Recognition of a PqqD family protein by an antibody Fv

A single asparagine links a strand to a helix in the middle of this site, with hydrophobic side chains nearby and mostly acidic ones around the rim. The target is a PqqD family protein from Bacillota, possibly one domain of it, and the binder is an antibody Fv. Nothing here is measured: all structures and binding effects are computational predictions.

Target sequence: MSNIKVDRKGIVMIFIKDKDTEYRIDKEEFGCSIRGKGVYIEGNATVYTILEMYSNTKSVEKVVLGLKEQEEFFESDIMEMLDSVSRQFQDAGVFEEFCLAIKEFHDRNH

Starting binder: VH: QVQLQESGPGLVKPSETLSLTCSVSGGSIRAFDWTWIRQPPGKGLEWVGYISQTGRTNYNPSLKSRITISVAPSKNHFSLELTSMTAADTAVYYCARGPLLFPDTFGYWGQGTLVTVSS VL: DIVMTQSPVSLPVTPGEPASISCNSSQSLVRRAGNNLLDWYLQKPGQSPKLMIYLASIRYFGVPDRFSGSGSGTDFTLKISRVEAEDVGVYYCMQNLQSPYTFGPGTRVDIK

Predicted complex (target, then binder):
């Protein structure tokens, strides 16, 4: 089951509620654009895939599993991706719950 | 730390094909977009193109018909092929990578490798 | 293609003094929510370029706070509040709004 939405111009988007903020993520040719909390961020296609999986599951563990099985990423790639994106989201002050969940996943699997 | 290293021939004859490899160490290749940039001696920088993690390519139109950028994930490297070399293609060639957010902001660069086209 | 220009071509400086470099684009570099898709790179003698500033004004990790970027639309400025000897090299602006991404011709900063 997917949280993907398409507007009448064919723009594919997803929404993620994280703490008190609802973020809009639009699929773009270059990857994705992310809006919320007064911030505009661009990501590559990998970021879109991570956020799409997170929007459907709200579970970092399930995102990791999905990246291994559905996208065939190696675990070392996944850990690097999650570390990189969480640091950048933290620096921008966005996705607080997601970033915390990544830290907790890391602590369990160090 | 992630390190990028270009390798390939330093000298190429006119009309031949250049083949360069960028080896990636200390990090993953599969999650990121990978870019080639070149610099003729004593001149400015020119963006050559990139390959995305999904395999999509975007090439400078001035070179488009001559460029192939590809990834070899099992060897953790990516490559540039540039056909029909001329003197105008003499340059230092750099491989580069950006982060996952704002991925065309090139924070990581190789050392560069000089390629000279000479008859 | 978006044409990038820079001035001055060469900028001799005295250590401790400020420096200012201009970059101009042939069309606006603003995308959607007002972000200006412009980077600044420093290439020190004999080295690869290094990212200094992105999104016109955000310092890259590890870049000293004496460096600042400003501007919007088509006109951009890199400032060094107090030049140090290690700041010598060629500064390039680059737009990444649309392919092909294009660099300015560079500004050479040298100590007098």
């Amino acid at each position: 089951m997917s949280n993907i939405k398409v507007d009448r111009k064919g723009i594919v988007m997803i929404f993620i509620k994280d703490k008190d903020t609802e973020y809009r993520i639009d699929k773009e040719e270059f990857g994705c654009s992310i809006r919320g909390k007064g911030v505009y961020i661009e990501g590559n296609a990998t970021v879109y895939t991570i956020l799409e999986m997170y929007s459907n599951t709200k579970s970092v563990e399930k995102v990791v599993l999905g990246l291994k099985e559905q996208e065939e990423f190696f675990e070392s790639d996944i850990m690097e991706m999650l570390d990189s994106v969480s640091r950048q989201f933290q620096d921008a002050g966005v996705f607080e719950e997601f970033c915390l969940a990544i830290k907790e996943f890391h602590d369990r699997n160090h | 730390q992630v390190q990028l290293q270009e390798s390939g021939p330093g000298l190429v004859k006119p009309s031949e094909t250049l083949s360069l490899t960028c080896s990636v160490s200390g990090g993953s290749i599969r999650a990121f977009d990978w870019t080639w940039i070149r610099q003729p001696p004593g001149k400015g920088l020119e963006w050559v193109g990139y390959i995305s993690q999904t395999g999509r390519t975007n090439y400078n139109p001035s070179l488009k018909s001559r460029i192939t950028i590809s990834v070899a994930p099992s060897k953790n490297h990516f490559s540039l092929e540039l056909t029909s070399m001329t003197a105008a293609d003499t340059a230092v060639y750099y491989c580069a990578r950006g982060p996952l957010l704002f991925p065309d902001t090139f924070g990581y660069w190789g050392q560069g490798t000089l390629v000279t086209v000479s008859s | 293609d978006i044409v990038m220009t820079q001035s001055p071509v060469s900028l001799p400086v005295t250590p401790g003094e400020p420096a200012s470099i201009s970059c101009n684009s042939s069309q606006s570099l603003v995308r959607r929510a007002g972000n200006n898709l412009l980077d600044w790179y420093l290439q020190k003698p004999g080295q690869s370029p290094k990212l200094m500033i992105y999104l016109a004004s955000i310092r890259y990790f590890g870049v000293p706070d004496r460096f600042s970027g400003s501007g919007s639309g088509t006109d951009f400025t890199l400032k060094i509040s107090r030049v140090e000897a290690e700041d010598v090299g060629v500064y390039y602006c680059m737009q990444n709004l649309q392919s092909p991404y294009t660099f300015g011709p560079g500004t050479r900063v040298d100590i007098k």

Binder residues carry the prefix H: or L: for the heavy or light chain, and target residues carry none. Numbering is sequential along each chain and follows no antibody scheme. The linking asparagine is N44. At the outset CDR-H3 lies along the strand leading to it, CDR-H1 reaches the region from E71 to M81, and CDR-L1 meets Y40 and E42. Each design makes one swap in the parent sequence, meaning the best design up to that point.

Carrying L to Y at position L:37, the binder is predicted to be improved in binding over the starting design. The leucine, in CDR-L1, only grazes E42, whereas the tyrosine packs against that glutamate and hydrogen bonds to it. A longer side chain with a hydroxyl at its tip plausibly suits a carboxylate better. H:L100 also gains contact with T46. This design becomes the parent sequence.

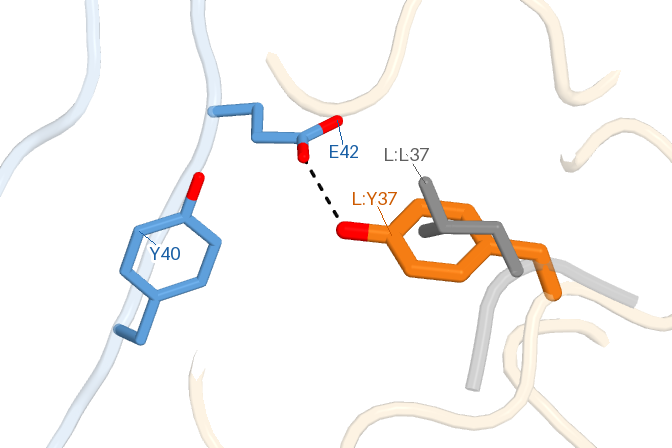
L to Y at position L:37 beside Y40 and E42, with the old side chain gray, the new one orange and the target's residues blue. Here and below, any dashes link polar atoms that lie close in one sampled model; some don't hold up in repeat predictions, and the text doesn't count them.

If A to D at position H:31 is engineered into this binder, the target is expected to find it a far looser partner. The alanine, in CDR-H1, packs against M81 while its backbone hydrogen bonds to N44 and T46. With aspartate, no reliable binding arrangement emerges. A likely reason is that a spot fitted to a methyl group offers neither room nor solvation for a carboxylate. The alanine stays.

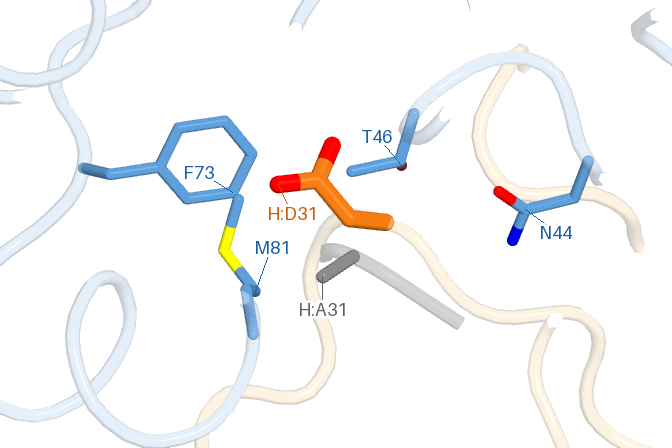
A to D at position H:31, laid onto the parent's pose, with N44, T46, F73 and M81.

In this model, R to K at position L:32 appears to leave the binder no better or worse at binding the target. In the parent sequence this CDR-L1 arginine only brushes Y40, and the lysine finds no lasting contact. The charge is conserved and there seems to be little to lose, so the swap is not adopted.

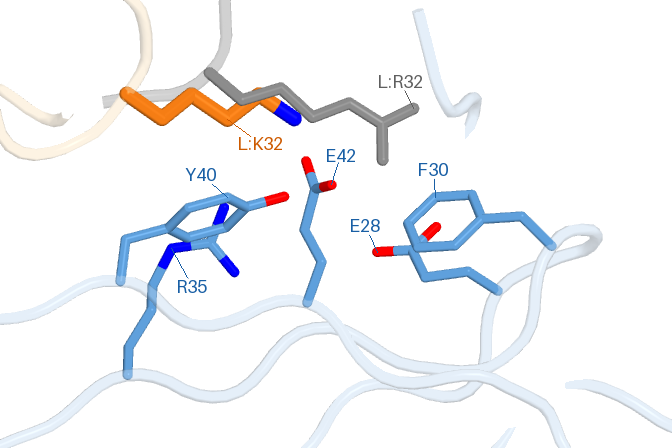
R to K at position L:32, with E28, F30, R35, Y40 and E42.

For A to N at position L:33, the prediction is reduced binding. Both residues pack against Y40 from CDR-L1, so the contacts do not explain the loss. The larger, polar amide may pay a cost for lying against the ring without gaining a hydrogen bond to the target. The parent sequence keeps its alanine.

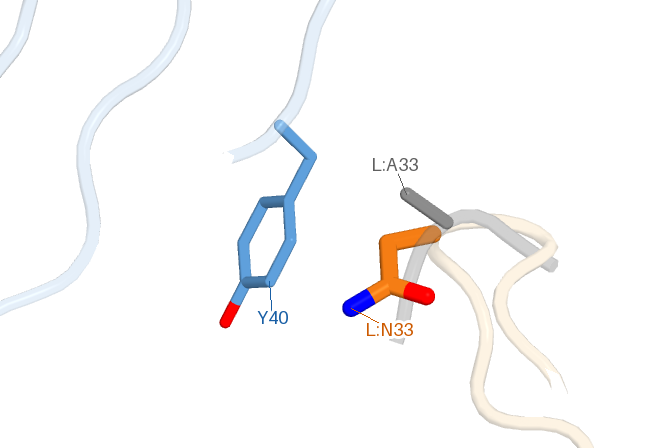
A to N at position L:33, next to Y40.

With F to I at position H:32, the binder is computed to be greatly impaired relative to the parent sequence. The phenylalanine packs against E80, while the isoleucine holds no steady contact. The binder also shifts on the target, and neighbouring H:A31 loses its backbone hydrogen bonds to N44 and T46 and its packing on M81. The ring may help seat CDR-H1 in a way an aliphatic side chain cannot, and it is retained.

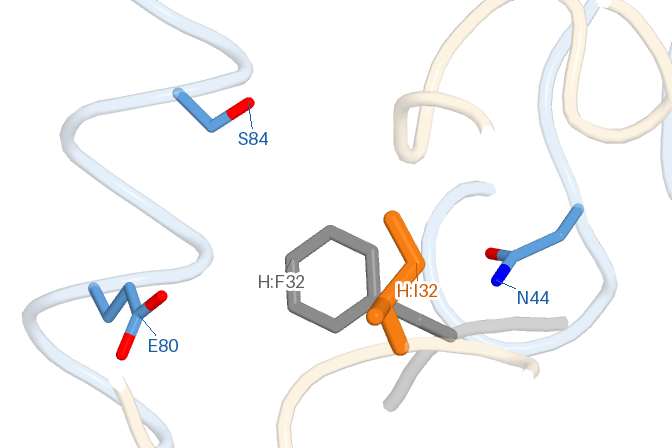
F to I at position H:32, with N44, E80 and S84.

Once Q to D at position H:53 is introduced, the target is predicted to find the binder a tighter partner. In the parent sequence this CDR-H2 glutamine simply rests against A45. The aspartate packs against N44 and A45, hydrogen bonds to N44 and T46, and also bonds to the backbone of A45 and T46. These last residues begin a helix, where exposed backbone NH groups typically welcome a short, negatively charged acceptor, which probably accounts for the gain. The swap joins L:Y37 in the parent sequence.

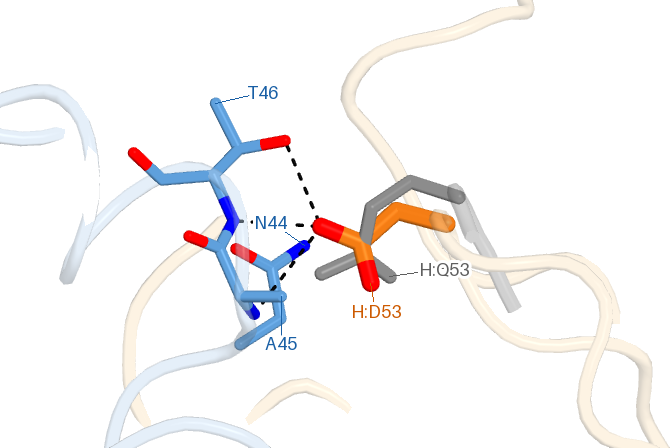
Q to D at position H:53, with N44, A45 and T46.

L to K at position H:100 appears, in the model, to leave the binder far worse at binding. This CDR-H3 leucine packs against T46, V47 and M81 and makes a backbone-to-backbone hydrogen bond with N44. The lysine variant has no dependable placement on the target. Presumably its charge cannot be accommodated on this largely nonpolar patch, and the swap is dropped.

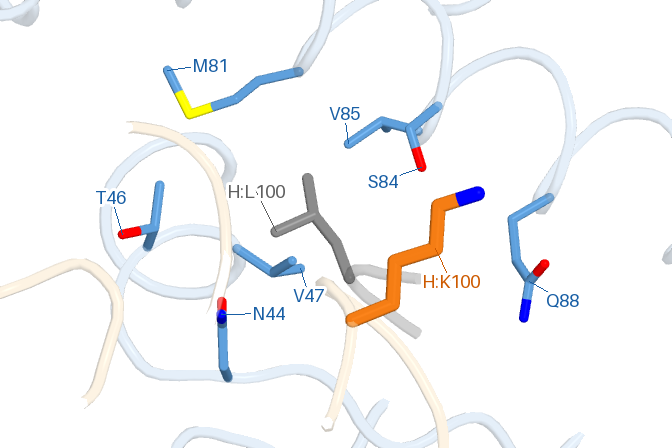
L to K at position H:100, with N44, T46, V47, M81 and V85.

The predicted effect of F to L at position H:32 is to reduce binding. The leucine gives up the ring's packing on E80 and merely grazes N44. E80 also loses its hydrogen bond to the backbone of H:S28 and its salt bridge with H:R97, and L:R32 leaves Y40, although L:R31 gains a salt bridge with E42. The loss is smaller than with isoleucine, but both results suggest that hydrophobicity alone cannot replace the shape and reach of the ring. Phenylalanine remains.

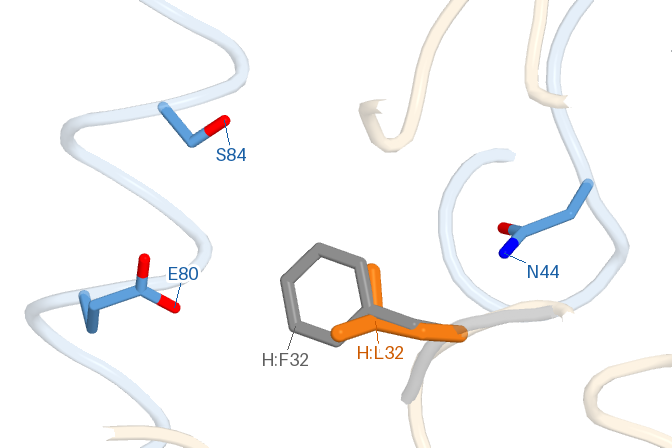
F to L at position H:32, with N44, E80 and S84.

Carrying L to D at position H:101, the binder is predicted to be severely impaired. The leucine reaches from CDR-H3 in among I41, V47, V85, Q88 and F89, and its backbone hydrogen bonds to Q88. With aspartate the model cannot settle on a complex. The swap probably exacts a double price, removing hydrophobic packing and stripping water from a charge. It is not carried forward.

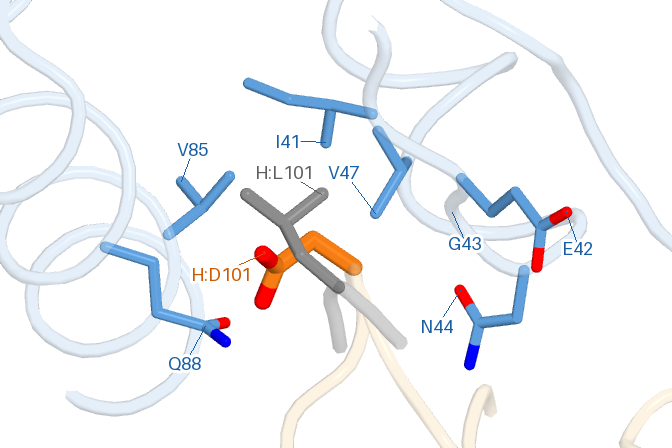
L to D at position H:101, laid onto the parent's pose, with I41, V47, V85 and Q88.

If R to K at position H:30 is built in, the target is expected to find the binder an essentially unchanged partner. The CDR-H1 arginine packs against F73 and hydrogen bonds to the backbone of E71 and E72. Lysine keeps the F73 and E71 contacts, which suggests that a flexible chain ending in a positive donor suffices and that the bond to E72 is dispensable. With nothing gained, arginine stays.

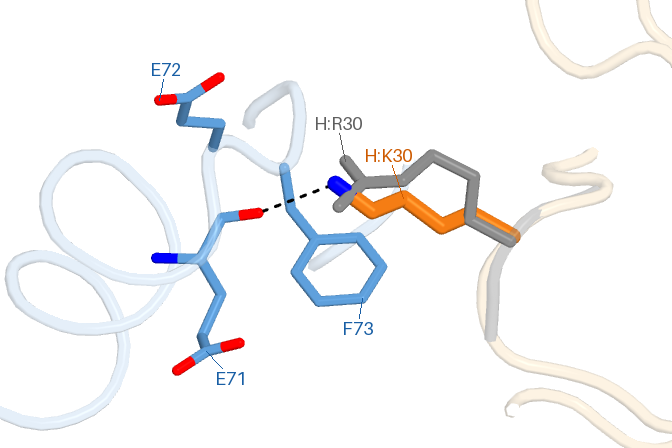
R to K at position H:30, with E71, E72 and F73.

In this model, D to S at position H:33 leaves the binder about as good at binding as before. The CDR-H1 aspartate has only a glancing contact with N44, and serine has no steady one. Small changes elsewhere may cancel out: H:V2 gains packing on E80 and H:F32 on M81, while the hydrogen bonds from H:S28 to E80 and from H:R30 to E72 lapse. The parent sequence stands.

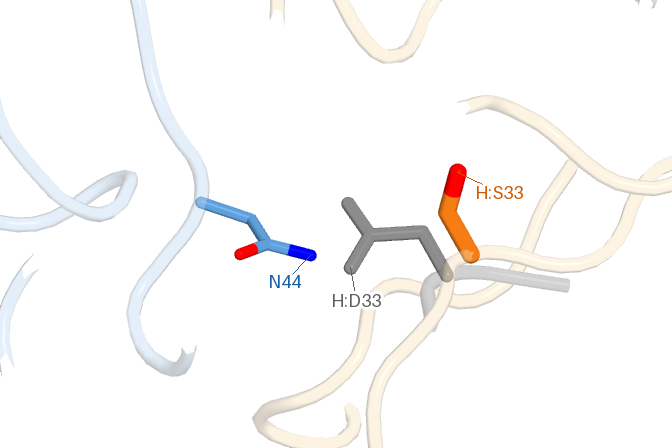
D to S at position H:33, near N44.

For L to F at position H:100, the computed verdict is reduced binding. Phenylalanine keeps the leucine's contacts, extends its packing to S84 and V85, and adds a backbone hydrogen bond to Q88. Yet E80 loses its contacts with H:S28, H:F32 and H:R97. The bulkier ring may win local contact at the expense of the neighbouring fit. Taken with the lysine result, this points to a need for a nonpolar side chain of moderate size, and leucine is kept.

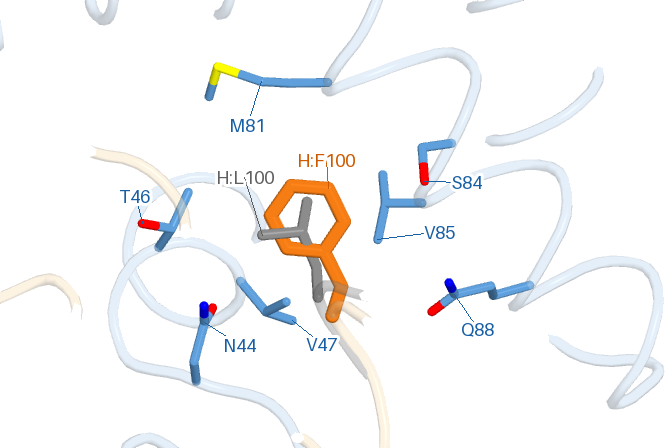
L to F at position H:100, with N44, T46, V47, M81, S84, V85 and Q88.

With P to K at position H:99, the binder is predicted to be strongly impaired compared with the parent sequence. The CDR-H3 proline packs against Q88, whereas the lysine does little more than brush N44. Several contacts rearrange: H:F102 moves its packing from E42 to Q88, and the backbone hydrogen bonds from H:A31 to T46 and from H:S28 to E80 are lost. New contacts from H:V2 and L:R31 do not compensate. A long, positive side chain may be unwelcome this near to R87, and the swap is set aside.

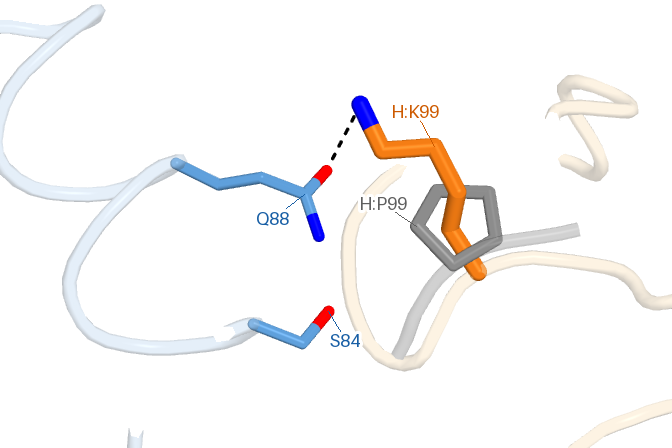
P to K at position H:99, with S84 and Q88.

If D to I at position H:53 is engineered in, the target is predicted to find the binder a much looser partner. Isoleucine still packs against A45 and T46, but its side chain can make none of the aspartate's hydrogen bonds. H:R30 also loses its bond to E71, and H:L100 its contact with T46. Together with the glutamine comparison, this implies that the start of the helix rewards a well-placed acceptor more than simple contact. Aspartate is retained.

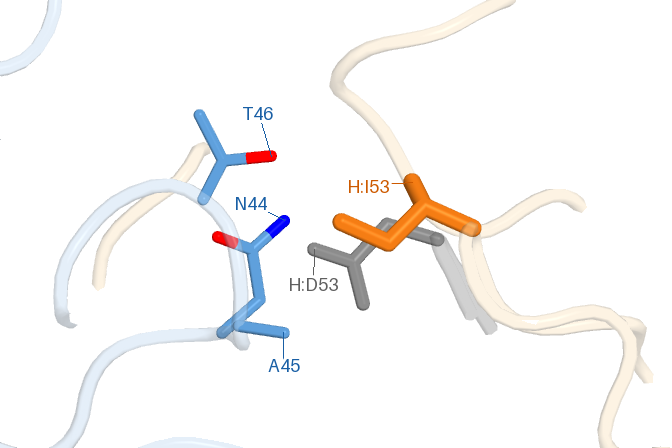
D to I at position H:53, with N44, A45 and T46.

In the model, P to D at position H:99 appears to leave the binder better at binding the target. Aspartate preserves the proline's packing on Q88 and adds a hydrogen bond to S84 and a salt bridge with R87. Nearby, H:F32 and the backbone of H:L100 also engage S84, and H:V2 packs against E80. Since lysine fares so poorly here, the likely lesson is that charge and length matter more than proline's rigidity. This design becomes the parent sequence.

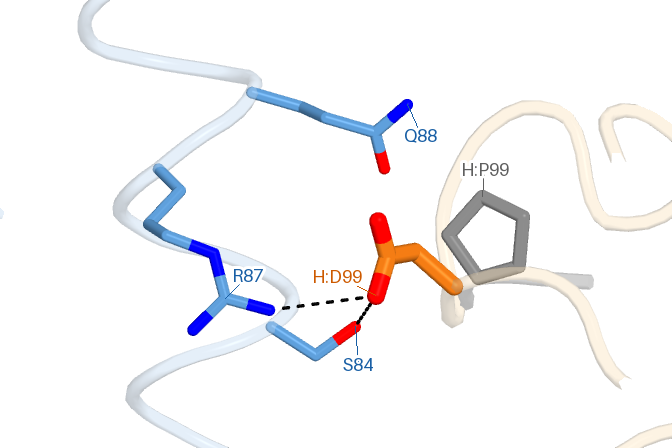
P to D at position H:99, with S84, R87 and Q88.

The prediction for R to Y at position H:30 is that it reduces binding. The arginine's hydrogen bond to the E71 backbone and its packing on F73 both disappear, and tyrosine makes no stable contact in their place. H:F32 also loses S84, and L:R32 comes close to the like-charged R35. As lysine is tolerated, the position seems to need flexibility and positive charge, which a stiff, neutral ring lacks. Arginine stays.

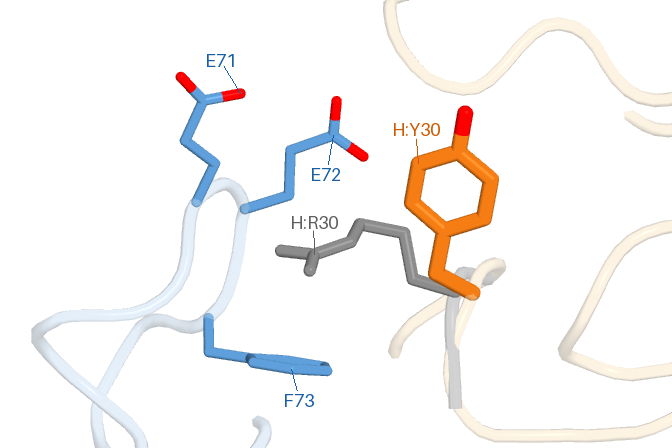
R to Y at position H:30, with E71, E72 and F73.

Carrying Y to F at position H:108, the binder is computed to be about unchanged in binding. Either ring, at the end of CDR-H3, only skims R87, so the hydroxyl seems to contribute little. L:R32 loses a hydrogen bond to Y40 without evident cost. The swap is not adopted.

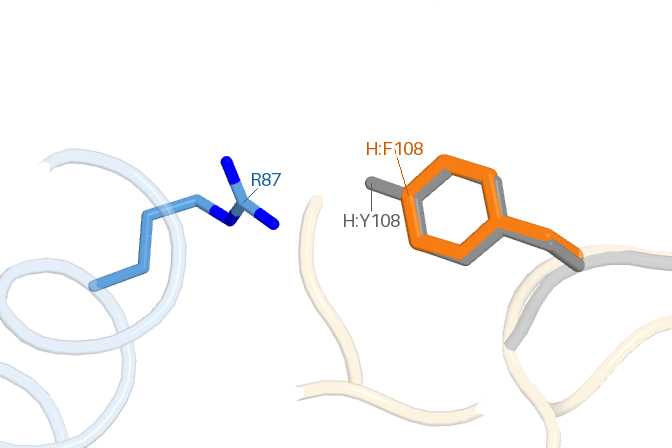
Y to F at position H:108, near R87.

The best design overall combines L to Y at position L:37, Q to D at position H:53 and P to D at position H:99. It is predicted to bind far better than the starting design, and its interface is modelled with confidence.

Final binder: VH: QVQLQESGPGLVKPSETLSLTCSVSGGSIRAFDWTWIRQPPGKGLEWVGYISDTGRTNYNPSLKSRITISVAPSKNHFSLELTSMTAADTAVYYCARGDLLFPDTFGYWGQGTLVTVSS VL: DIVMTQSPVSLPVTPGEPASISCNSSQSLVRRAGNNYLDWYLQKPGQSPKLMIYLASIRYFGVPDRFSGSGSGTDFTLKISRVEAEDVGVYYCMQNLQSPYTFGPGTRVDIK

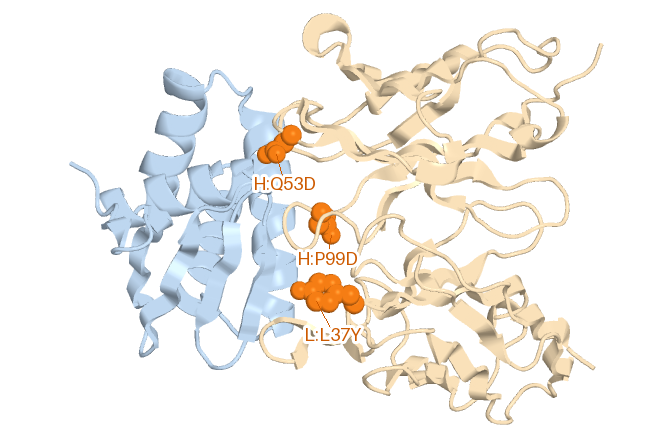
The whole final complex, with the target pale blue, the binder pale orange and the side chains that differ from the start as orange spheres.

The predictions favor a nonpolar centre with closely matched polar groups around it. Leucines at H:100 and H:101 cover the surface formed by I41, V47, M81, V85 and F89, while the backbones of H:100 and H:F102 pair with N44 and E42. CDR-H1 does best with a small alanine at H:31, phenylalanine at H:32 against E80, and arginine or lysine at H:30 toward E71 and F73. Around this core, the model prefers aspartate at H:53 for the start of the helix, aspartate at H:99 for S84 and R87, tyrosine at L:37 for E42, and alanine at L:33 against Y40. The modest swaps tried at L:32, H:33 and H:108 make little difference.

The predictions disfavor charge at H:31, H:100 or H:101, lysine at H:99, a hydrophobic residue at H:53, aliphatic substitutes at H:32 and tyrosine at H:30. They also argue against extra bulk at H:100, where added local contact comes with the loss of the binder's hold on E80.